Antibody Fv variants against a Balneolaceae thioredoxin

The target, thioredoxin from Balneolaceae: MNSARYFFLVSIIFWGMMAPGAVQAQETELTGPVTEKQILENDRIYEIYIDRYTPDSVAIDYLMNMKEPVKLMVFLGSWCRESKKYIPRLMKSLREADAKNIHVEYVGVNAQKNSPESFLNMHQIKYIPTVVVLKGDKEIGRIVEEPQQPIELELMEILEGRKN

The starting Fv, with heavy (H:) and light (L:) chains each numbered sequentially: VH: EVQLVQSGAEVKKPGSSVKVSCKASGYTFTYVPMHWVRQAPGQGLEWIGEISPGDGKTKYNQKFKDRATLTVDKSTSTAYMELSSLRSEDTAVYYCARIDFDSDKWGMDVWGQGTLVTVSS VL: DIQMTQSPSSVSASVGDRVTITCKASQSVIDLLAWYQQKPGKSPKLLIYKTGNLDSGVPSRFSDSGSGTDFTLTISSLQPEDFATYFCQQLYSTPFTFGGGTKVEIK

The predicted pose of the binder on its target:
């Protein structure tokens, strides 16, 4: 992994000079630690899905009133259809709840699912997307690929101690 | 079970306004955006706009922005489309349709039966 | 506004034929494309949404493919009830524009 570069590979190329009024975004594969901002700038579909999603109000109320610090390690693929479906819903839910006690770290995973090797091995990541839920250094549960219910409800149940 | 039932056909004179209603049943009205589409006789489909019933936010096709008004009545689960300054070119069947983005169903899965609006002098 | 160009405008076919309809967007719509069937005097009916997702109750002879700008709808073995007009629609950005339609007629 190129650790000196938490880079947003900006292949966002402004094509306006060829077609007046048109802005073209070019998504690239994100590998390694990335910010939410880098994810959103890499692929416009995230904001499209965020804009259209309405999170479950019970889950939002729970997340809004949380007191204990929690960390989410979110493993996603910029190439991955399921990541593009579910991660925007998580992002929207955390925004709506203004979840100040939840810290989120995003890690981009390559299409072969073998990079960044140290992160994948440390958290035993086999499937994308995966959300690992941590209190301190201890994993209290995870959400793997397609959640069985809205992702914010799945997260709430993990935090309540109803799921591992 | 999910149904959208629209108001009946209307005949209008140029320069007047029409208000078409769309009553929803079988789902939670405030969670699902409502869209309006028209089809002139023998023609294709034209998107007019959308309204989010929960907060009343609208987006309009720029073509209709100055003449179309979308509203909702949450208490009756009814959406309305009003089109003003009618012209003969506005003669069309007007449809309401929903898109349930939260179910990741990016398409108009339920349509009203259509309301024919005829504009003639 | 994203223009949706649909071809052909009509096709004559026999029961059992394979029918392919194309839809081209003026810019990428990723996979946010839906297909509709409309019979005379009826509202459109959703067939496929978000490229590759058959709506409930739609027969498996309907399929689609594509991403970005170029999309196809395929009817693998045309049945008598499939004679109708078909529309694509992009849901990438408002206005959510439709293709001009393809009328499938009996030969």
């Amino acid at each position: 992994m190129n650790s000196a570069r938490y880079f947003f590979l900006v292949s966002i190329i402004f094509w306006g000079m060829m077609a007046p009024g048109a802005v073209q975004a070019q998504e690239t594969e994100l590998t390694g630690p990335v910010t939410e901002k880098q994810i959103l700038e890499n692929d416009r579909i995230y904001e499209i899905y965020i804009d259209r999603y309405t999170p479950d109000s019970v889950a939002i109320d729970y997340l809004m009133n949380m007191k204990e610090p929690v960390k989410l390690m979110v493993f996603l693929g910029s190439w991955c259809r399921e990541s593009k479906k579910y991660i925007p819903r998580l992002m929207k839910s955390l925004r709506e709840a203004d979840a100040k006690n939840i810290h989120v770290e995003y890690v981009g995973v390559n299409a072969q699912k073998n990079s960044p090797e140290s992160f994948l091995n440390m958290h035993q990541i086999k499937y994308i997307p995966t959300v690992v839920v941590l209190k301190g250094d201890k994993e209290i549960g995870r959400i793997v690929e397609e959640p069985q219910q809205p992702i914010e409800l799945e997260l709430m149940e993990i935090l309540e101690g109803r799921k591992n | 079970e999910v149904q959208l039932v629209q108001s009946g056909a209307e005949v209008k004179k140029p320069g007047s306004s029409v208000k078409v209603s769309c009553k929803a049943s079988g789902y939670t009205f405030t969670y699902v955006p409502m869209h309006w589409v028209r089809q002139a006789p023998g023609q294709g489909l034209e998107w007019i706009g959308e309204i989010s019933p929960g907060d009343g936010k609208t987006k309009y096709n720029q073509k209709f922005k100055d003449r179309a008004t979308l509203t909702v009545d949450k208490s009756t689960s009814t959406a309305y489309m009003e089109l003003s300054s009618l012209r003969s070119e506005d003669t069309a069947v007007y449809y309401c349709a929903r898109i349930d983005f939260d179910s990741d169903k990016w398409g108009m899965d339920v349509w009203g039966q259509g309301t024919l609006v005829t504009v003639s002098s | 506004d994203i223009q949706m160009t649909q071809s052909p405008s009509s096709v004559s076919a026999s029961v059992g034929d394979r029918v392919t309809i194309t839809c081209k967007a003026s810019q990428s719509v990723i996979d946010l494309l839906a297909w509709y069937q409309q019979k005379p005097g009826k509202s459109p009916k959703l067939l496929i949404y978000k490229t590759g997702n058959l709506d409930s109750g739609v027969p498996s002879r309907f399929s689609d493919s594509g991403s970005g700008t170029d999309f196809t709808l395929t009817i693998s073995s045309l049945q008598p009830e499939d004679f109708a007009t078909y529309f694509c629609q992009q849901l990438y950005s408002t206005p959510f524009t439709f293709g001009g339609g393809t009328k499938v007629e009996i030969k």

All structures and binding changes here are computed predictions, not laboratory measurements.

1. What happens with L:p.Phe96Gln, which replaces a CDR-L3 ring that rests against the target's Arg52? The mutation is predicted to impair binding severely, so the starting design remains the parent sequence. The variant cannot be placed on the target with confidence, leaving the glutamine's contacts unknown. An aromatic ring offers arginine a broad surface to lie against, and a flexible polar amide is probably a poor substitute.

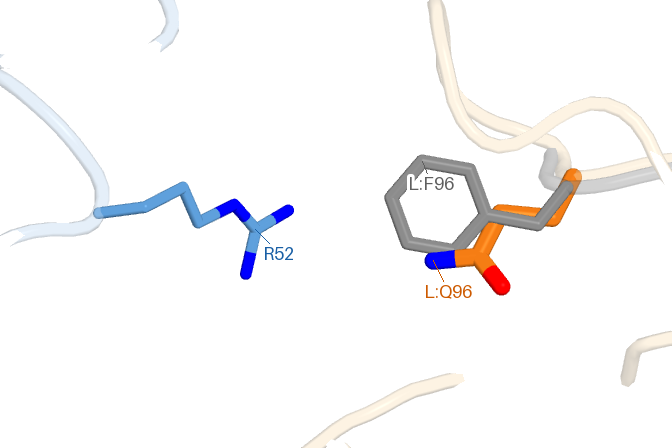
L:p.Phe96Gln is overlaid on the parent's pose near target Arg52, with the old side chain in gray, the new one in orange and the target in blue. These views use one predicted model apiece and draw its polar contacts as dashes; only those that persist from model to model count as bonds in the text.

2. H:Phe101 in CDR-H3 also lies against the target's Arg52, so what does H:p.Phe101Ala do? It is predicted to be strongly deleterious and is not kept. No reliable pose emerges for the variant. Alanine cuts the side chain back to a methyl group, which probably removes much of the surface that supports the arginine.

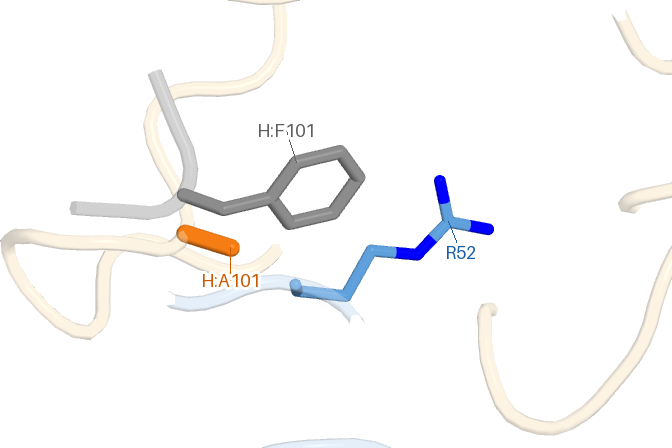
H:p.Phe101Ala is shown beside target Arg52.

3. How does H:p.Phe101Arg fare, trading that same ring beside the target's Arg52 for a long, positively charged side chain? A large loss of binding is predicted, and the parent sequence stands. The modelled complex is too uncertain to read contacts from. Arginine has bulk, but it lacks the ring and would plausibly put like charges side by side.

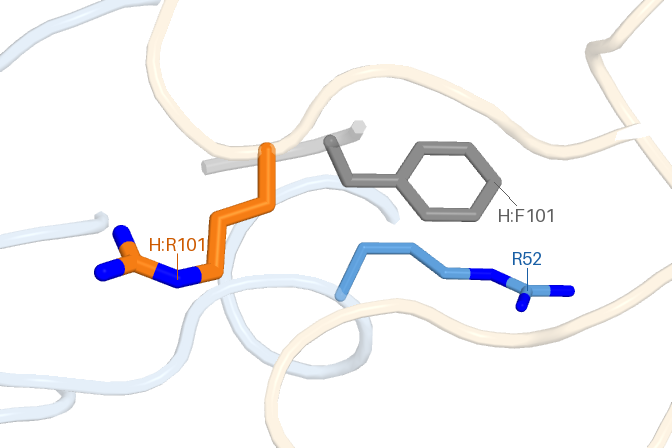
H:p.Phe101Arg is laid onto the parent's pose, with target Arg52 drawn.

4. What follows from H:p.Asp104Ile, at a CDR-H3 aspartate that touches the target's Lys85 and forms a salt bridge with it? This mutation is predicted to impair binding greatly, so the aspartate stays. There is no trustworthy pose to inspect. Isoleucine cannot pair with a charge, and its branched hydrocarbon may be ill suited to the polar surroundings of a lysine.

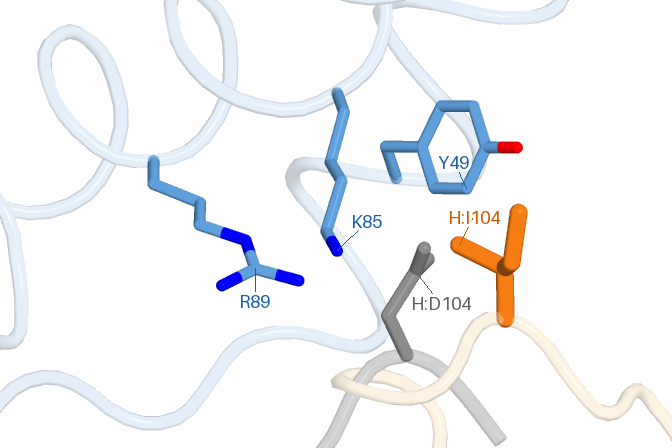
H:p.Asp104Ile appears with target Tyr49, Lys85 and Arg89.

5. What if H:p.Phe101Glu puts a negative charge where the ring meets the target's Arg52? The change is predicted to be highly deleterious, and the parent sequence keeps its phenylalanine. Glutamate could in principle form a salt bridge with arginine, but the variant finds no dependable placement. Taken with alanine and arginine, it suggests that this position needs an aromatic surface more than a charge of either sign.

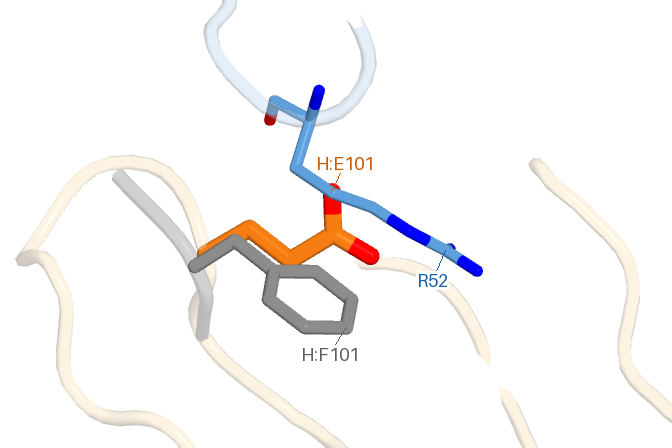
H:p.Phe101Glu is superimposed on the parent's pose next to target Arg52.

6. H:Pro33 in CDR-H1 makes no consistent contact with the target, so what comes of H:p.Pro33Trp? It is predicted to improve binding and enters the parent sequence. The tryptophan lies against the target's Arg52 and hydrogen-bonds to its backbone. Nearby, H:Tyr31 now touches the target's Thr54 and hydrogen-bonds to the side chain and backbone of its Ser57, while L:Leu32 loses contact with target Ile45. The gain may owe as much to replacing proline with a larger hydrophobic residue, letting the loop settle differently, as to the tryptophan's own contacts.

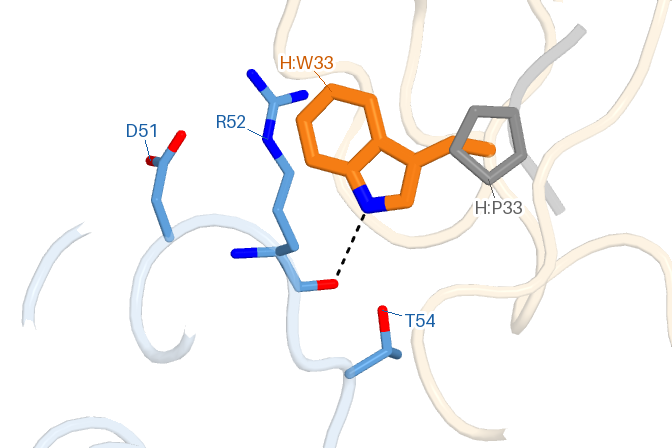
H:p.Pro33Trp is shown with target Asp51, Arg52 and Thr54.

7. What is the effect of H:p.Phe101Tyr, which adds a hydroxyl to the ring that contacts the target's Arg52? The mutation is predicted to be beneficial and is carried forward. Tyrosine keeps the contact with that arginine, which H:Lys59 now also presses against, while L:Phe96 no longer does. Preserving the ring probably explains why tyrosine is tolerated where alanine, arginine and glutamate are not. The contacts do not clearly explain its advantage over phenylalanine, since the hydroxyl makes no hydrogen bond to the target here.

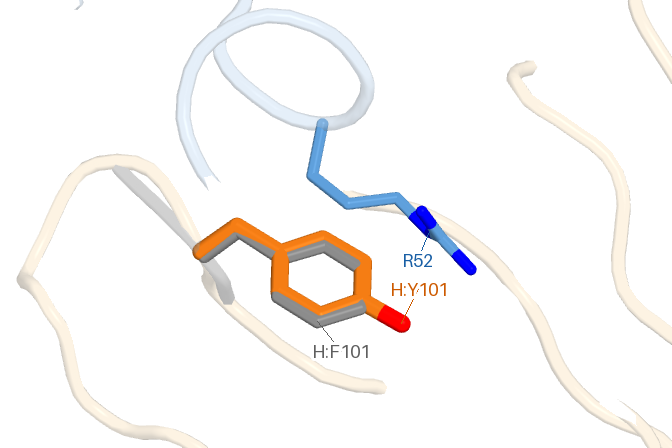
H:p.Phe101Tyr is drawn alongside target Arg52.

8. How does the design respond to H:p.Ser103Lys, at a CDR-H3 serine with no lasting contact to the target? The lysine is predicted to impair binding, and serine is retained. The new side chain only grazes the target's Arg89. A likely cost is that it brings positive charge toward an arginine without adding any substantial packing in return.

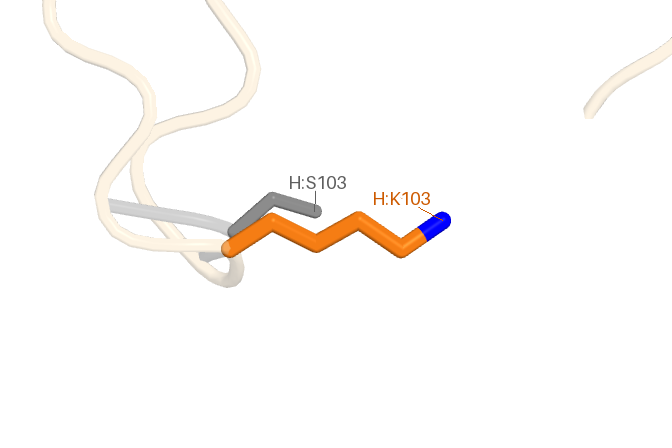
H:p.Ser103Lys is shown with no target residue near enough to draw.

9. H:Ser52 in CDR-H2 likewise has no steady partner on the target, so what does H:p.Ser52His change? It is predicted to improve binding, and the variant becomes the parent sequence. Histidine touches the target's Thr54 and hydrogen-bonds to it. The backbone of H:Tyr31 also bonds to that threonine, and L:Phe96 returns to target Arg52, although H:Trp33 stops packing there. H:Lys59 gives up its salt bridge to target Asp51 but is no longer close to the like charge of target Arg52. A side chain larger than serine may seat this edge of the interface better, though no single contact can take the credit.

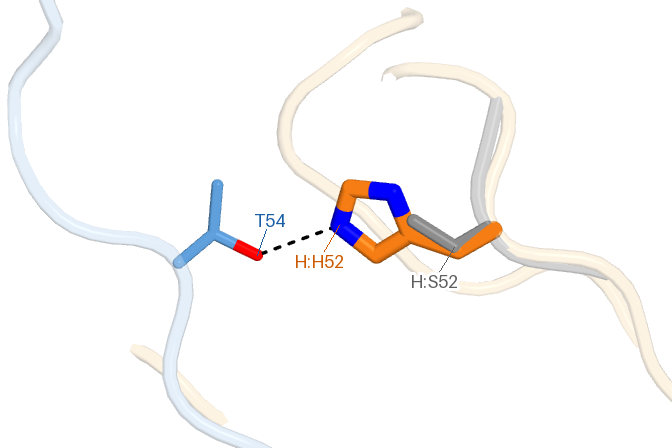
H:p.Ser52His is seen near target Thr54, with the previous binder laid onto the new pose.

10. What about L:p.Tyr92Thr, where a CDR-L3 tyrosine hydrogen-bonds to the target's Arg44 and rests on its Ile48? This mutation is predicted to be neutral and is not adopted. Threonine only brushes those two residues. However, L:Ile30 now contacts target Arg44 and L:Leu32 contacts target Ile48, so neighbours may be compensating for the missing ring. H:Lys59 also comes close to target Arg52 again.

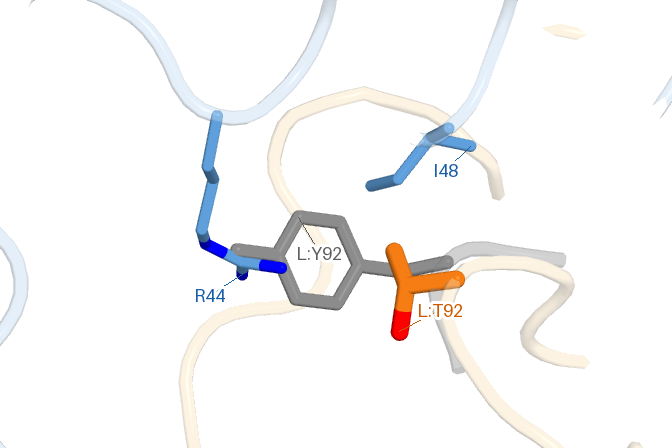
L:p.Tyr92Thr appears with target Arg44 and Ile48.

11. H:Trp106 in CDR-H3 lies across the target's Ile48, Tyr49 and Arg52, so how does H:p.Trp106Val turn out? It is predicted to be strongly deleterious, and the tryptophan stays. Of those target residues, valine reaches only Tyr49, and the Fv shifts its pose. H:Tyr31 loses its hold on target Thr54 and Asp56, while H:Trp33 regains packing with target Arg52, and H:Lys59 pairs with target Asp51 close to that arginine's charge. Valine is hydrophobic but probably too small to span this helical surface and keep the Fv in position.

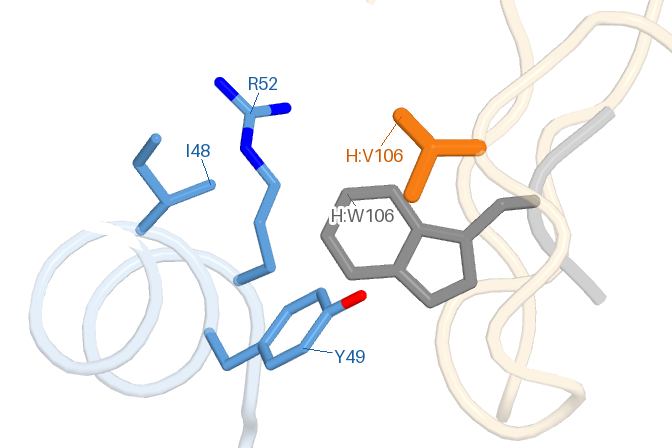
H:p.Trp106Val is shown among target Ile48, Tyr49 and Arg52.

12. What does H:p.Asp102Asn do at a CDR-H3 residue that touches the target's Tyr53 and Thr54, hydrogen-bonds to the threonine's backbone, and bonds to target Arg89 through its own backbone? The mutation is predicted to be beneficial and joins the parent sequence. Asparagine keeps all of these interactions, and H:Tyr31 loses its backbone bond to target Thr54, so the contacts do not explain the gain. One possibility is that a neutral amide is easier to withdraw from water than a carboxylate with no salt bridge to the target.

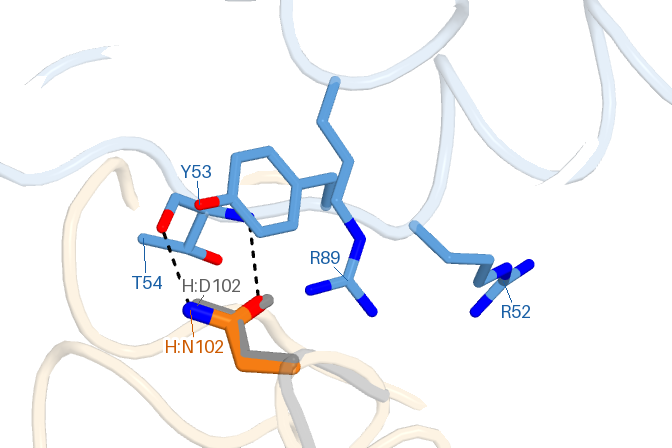
H:p.Asp102Asn is drawn with target Arg52, Tyr53, Thr54 and Arg89.

13. What happens when H:p.His52Val replaces the histidine that touches and hydrogen-bonds to the target's Thr54? Binding is predicted to stay about the same, and the parent sequence keeps histidine. Valine makes no consistent target contact. H:Trp33 loses its bond to the backbone of target Arg52, while H:Tyr101 gains a hydrogen bond to that residue. At target Asp51, a salt bridge from H:Lys57 gives way to contact with H:Trp33. These exchanges may cancel out, which suggests that histidine's bond to the threonine is dispensable.

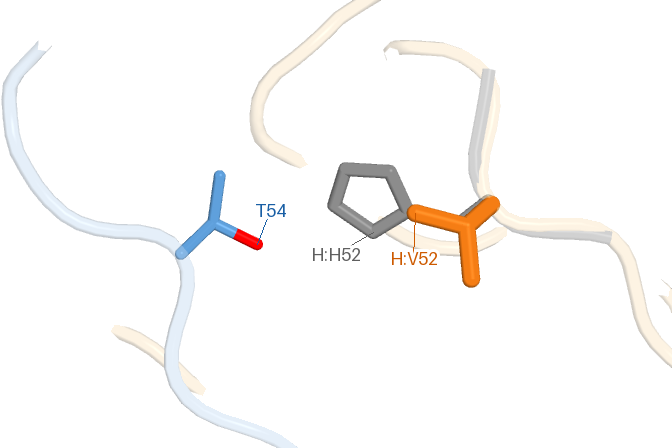
H:p.His52Val is shown near target Thr54.

14. In the parent sequence, H:Trp33 rests against the target's Arg52 and hydrogen-bonds to its backbone, so what results from H:p.Trp33Ile? The change is predicted to be neutral, and tryptophan is retained. Isoleucine scarcely reaches the arginine, but H:Tyr101 forms a hydrogen bond to it, and H:Lys59 takes over from H:Lys57 in the salt bridge to target Asp51. The indole therefore seems replaceable, perhaps because neighbours compensate or because part of its benefit lies in displacing proline.

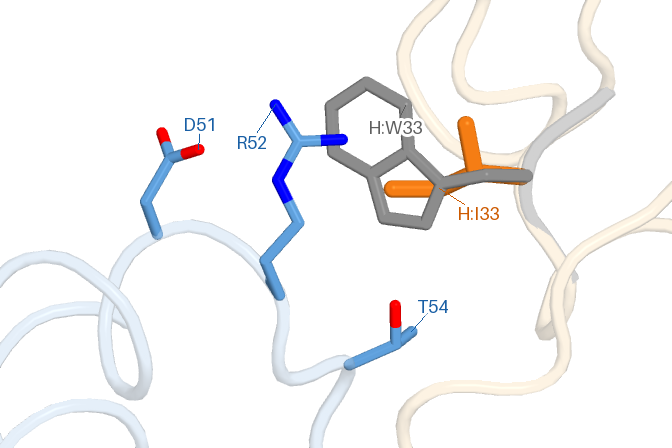
H:p.Trp33Ile appears with target Asp51, Arg52 and Thr54.

The best-ranked design of the series comes from trial 12 and carries H:p.Pro33Trp, H:p.Ser52His, H:p.Phe101Tyr and H:p.Asp102Asn. Together these mutations are predicted to improve binding greatly over the start, and the interface is modelled with confidence.

Its sequence is: VH: EVQLVQSGAEVKKPGSSVKVSCKASGYTFTYVWMHWVRQAPGQGLEWIGEIHPGDGKTKYNQKFKDRATLTVDKSTSTAYMELSSLRSEDTAVYYCARIDYNSDKWGMDVWGQGTLVTVSS VL: DIQMTQSPSSVSASVGDRVTITCKASQSVIDLLAWYQQKPGKSPKLLIYKTGNLDSGVPSRFSDSGSGTDFTLTISSLQPEDFATYFCQQLYSTPFTFGGGTKVEIK

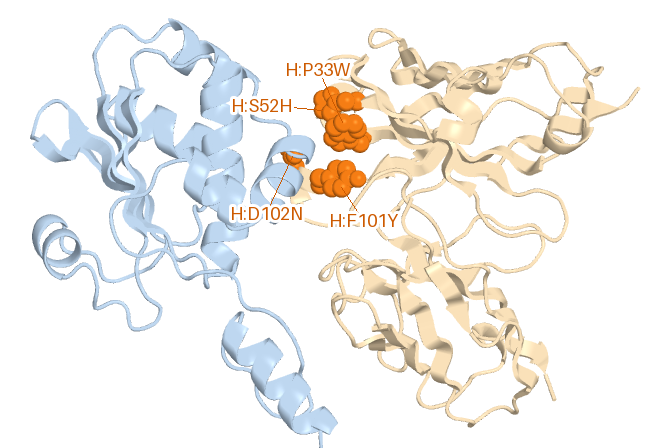
The whole final complex shows the target in pale blue and the binder in pale orange, with side chains that differ from the start as orange spheres.

For this thioredoxin, the predictions favor aromatic side chains around the target's helical Ile48, Tyr49 and, above all, Arg52. H:Trp106 spans all three, while L:Phe96 and a ring at H:101, preferably tyrosine, meet the arginine. H:Glu50 supplies a salt bridge to it, although no trial tests that residue. Beside this core, the predictions favor small polar side chains: a neutral asparagine at H:102 against target Tyr53 and Thr54, and aspartate over isoleucine at H:104, which touches target Lys85 in the final design without the initial salt bridge.

Other positions allow more choice. Tryptophan ranks above proline at H:33 and histidine above serine at H:52, yet isoleucine and valine, respectively, do about as well, and L:92 accepts tyrosine or threonine. The predictions argue against shrinking the core aromatics, replacing their rings with charged or amide side chains, and placing a lysine at H:103 near the target's Arg89.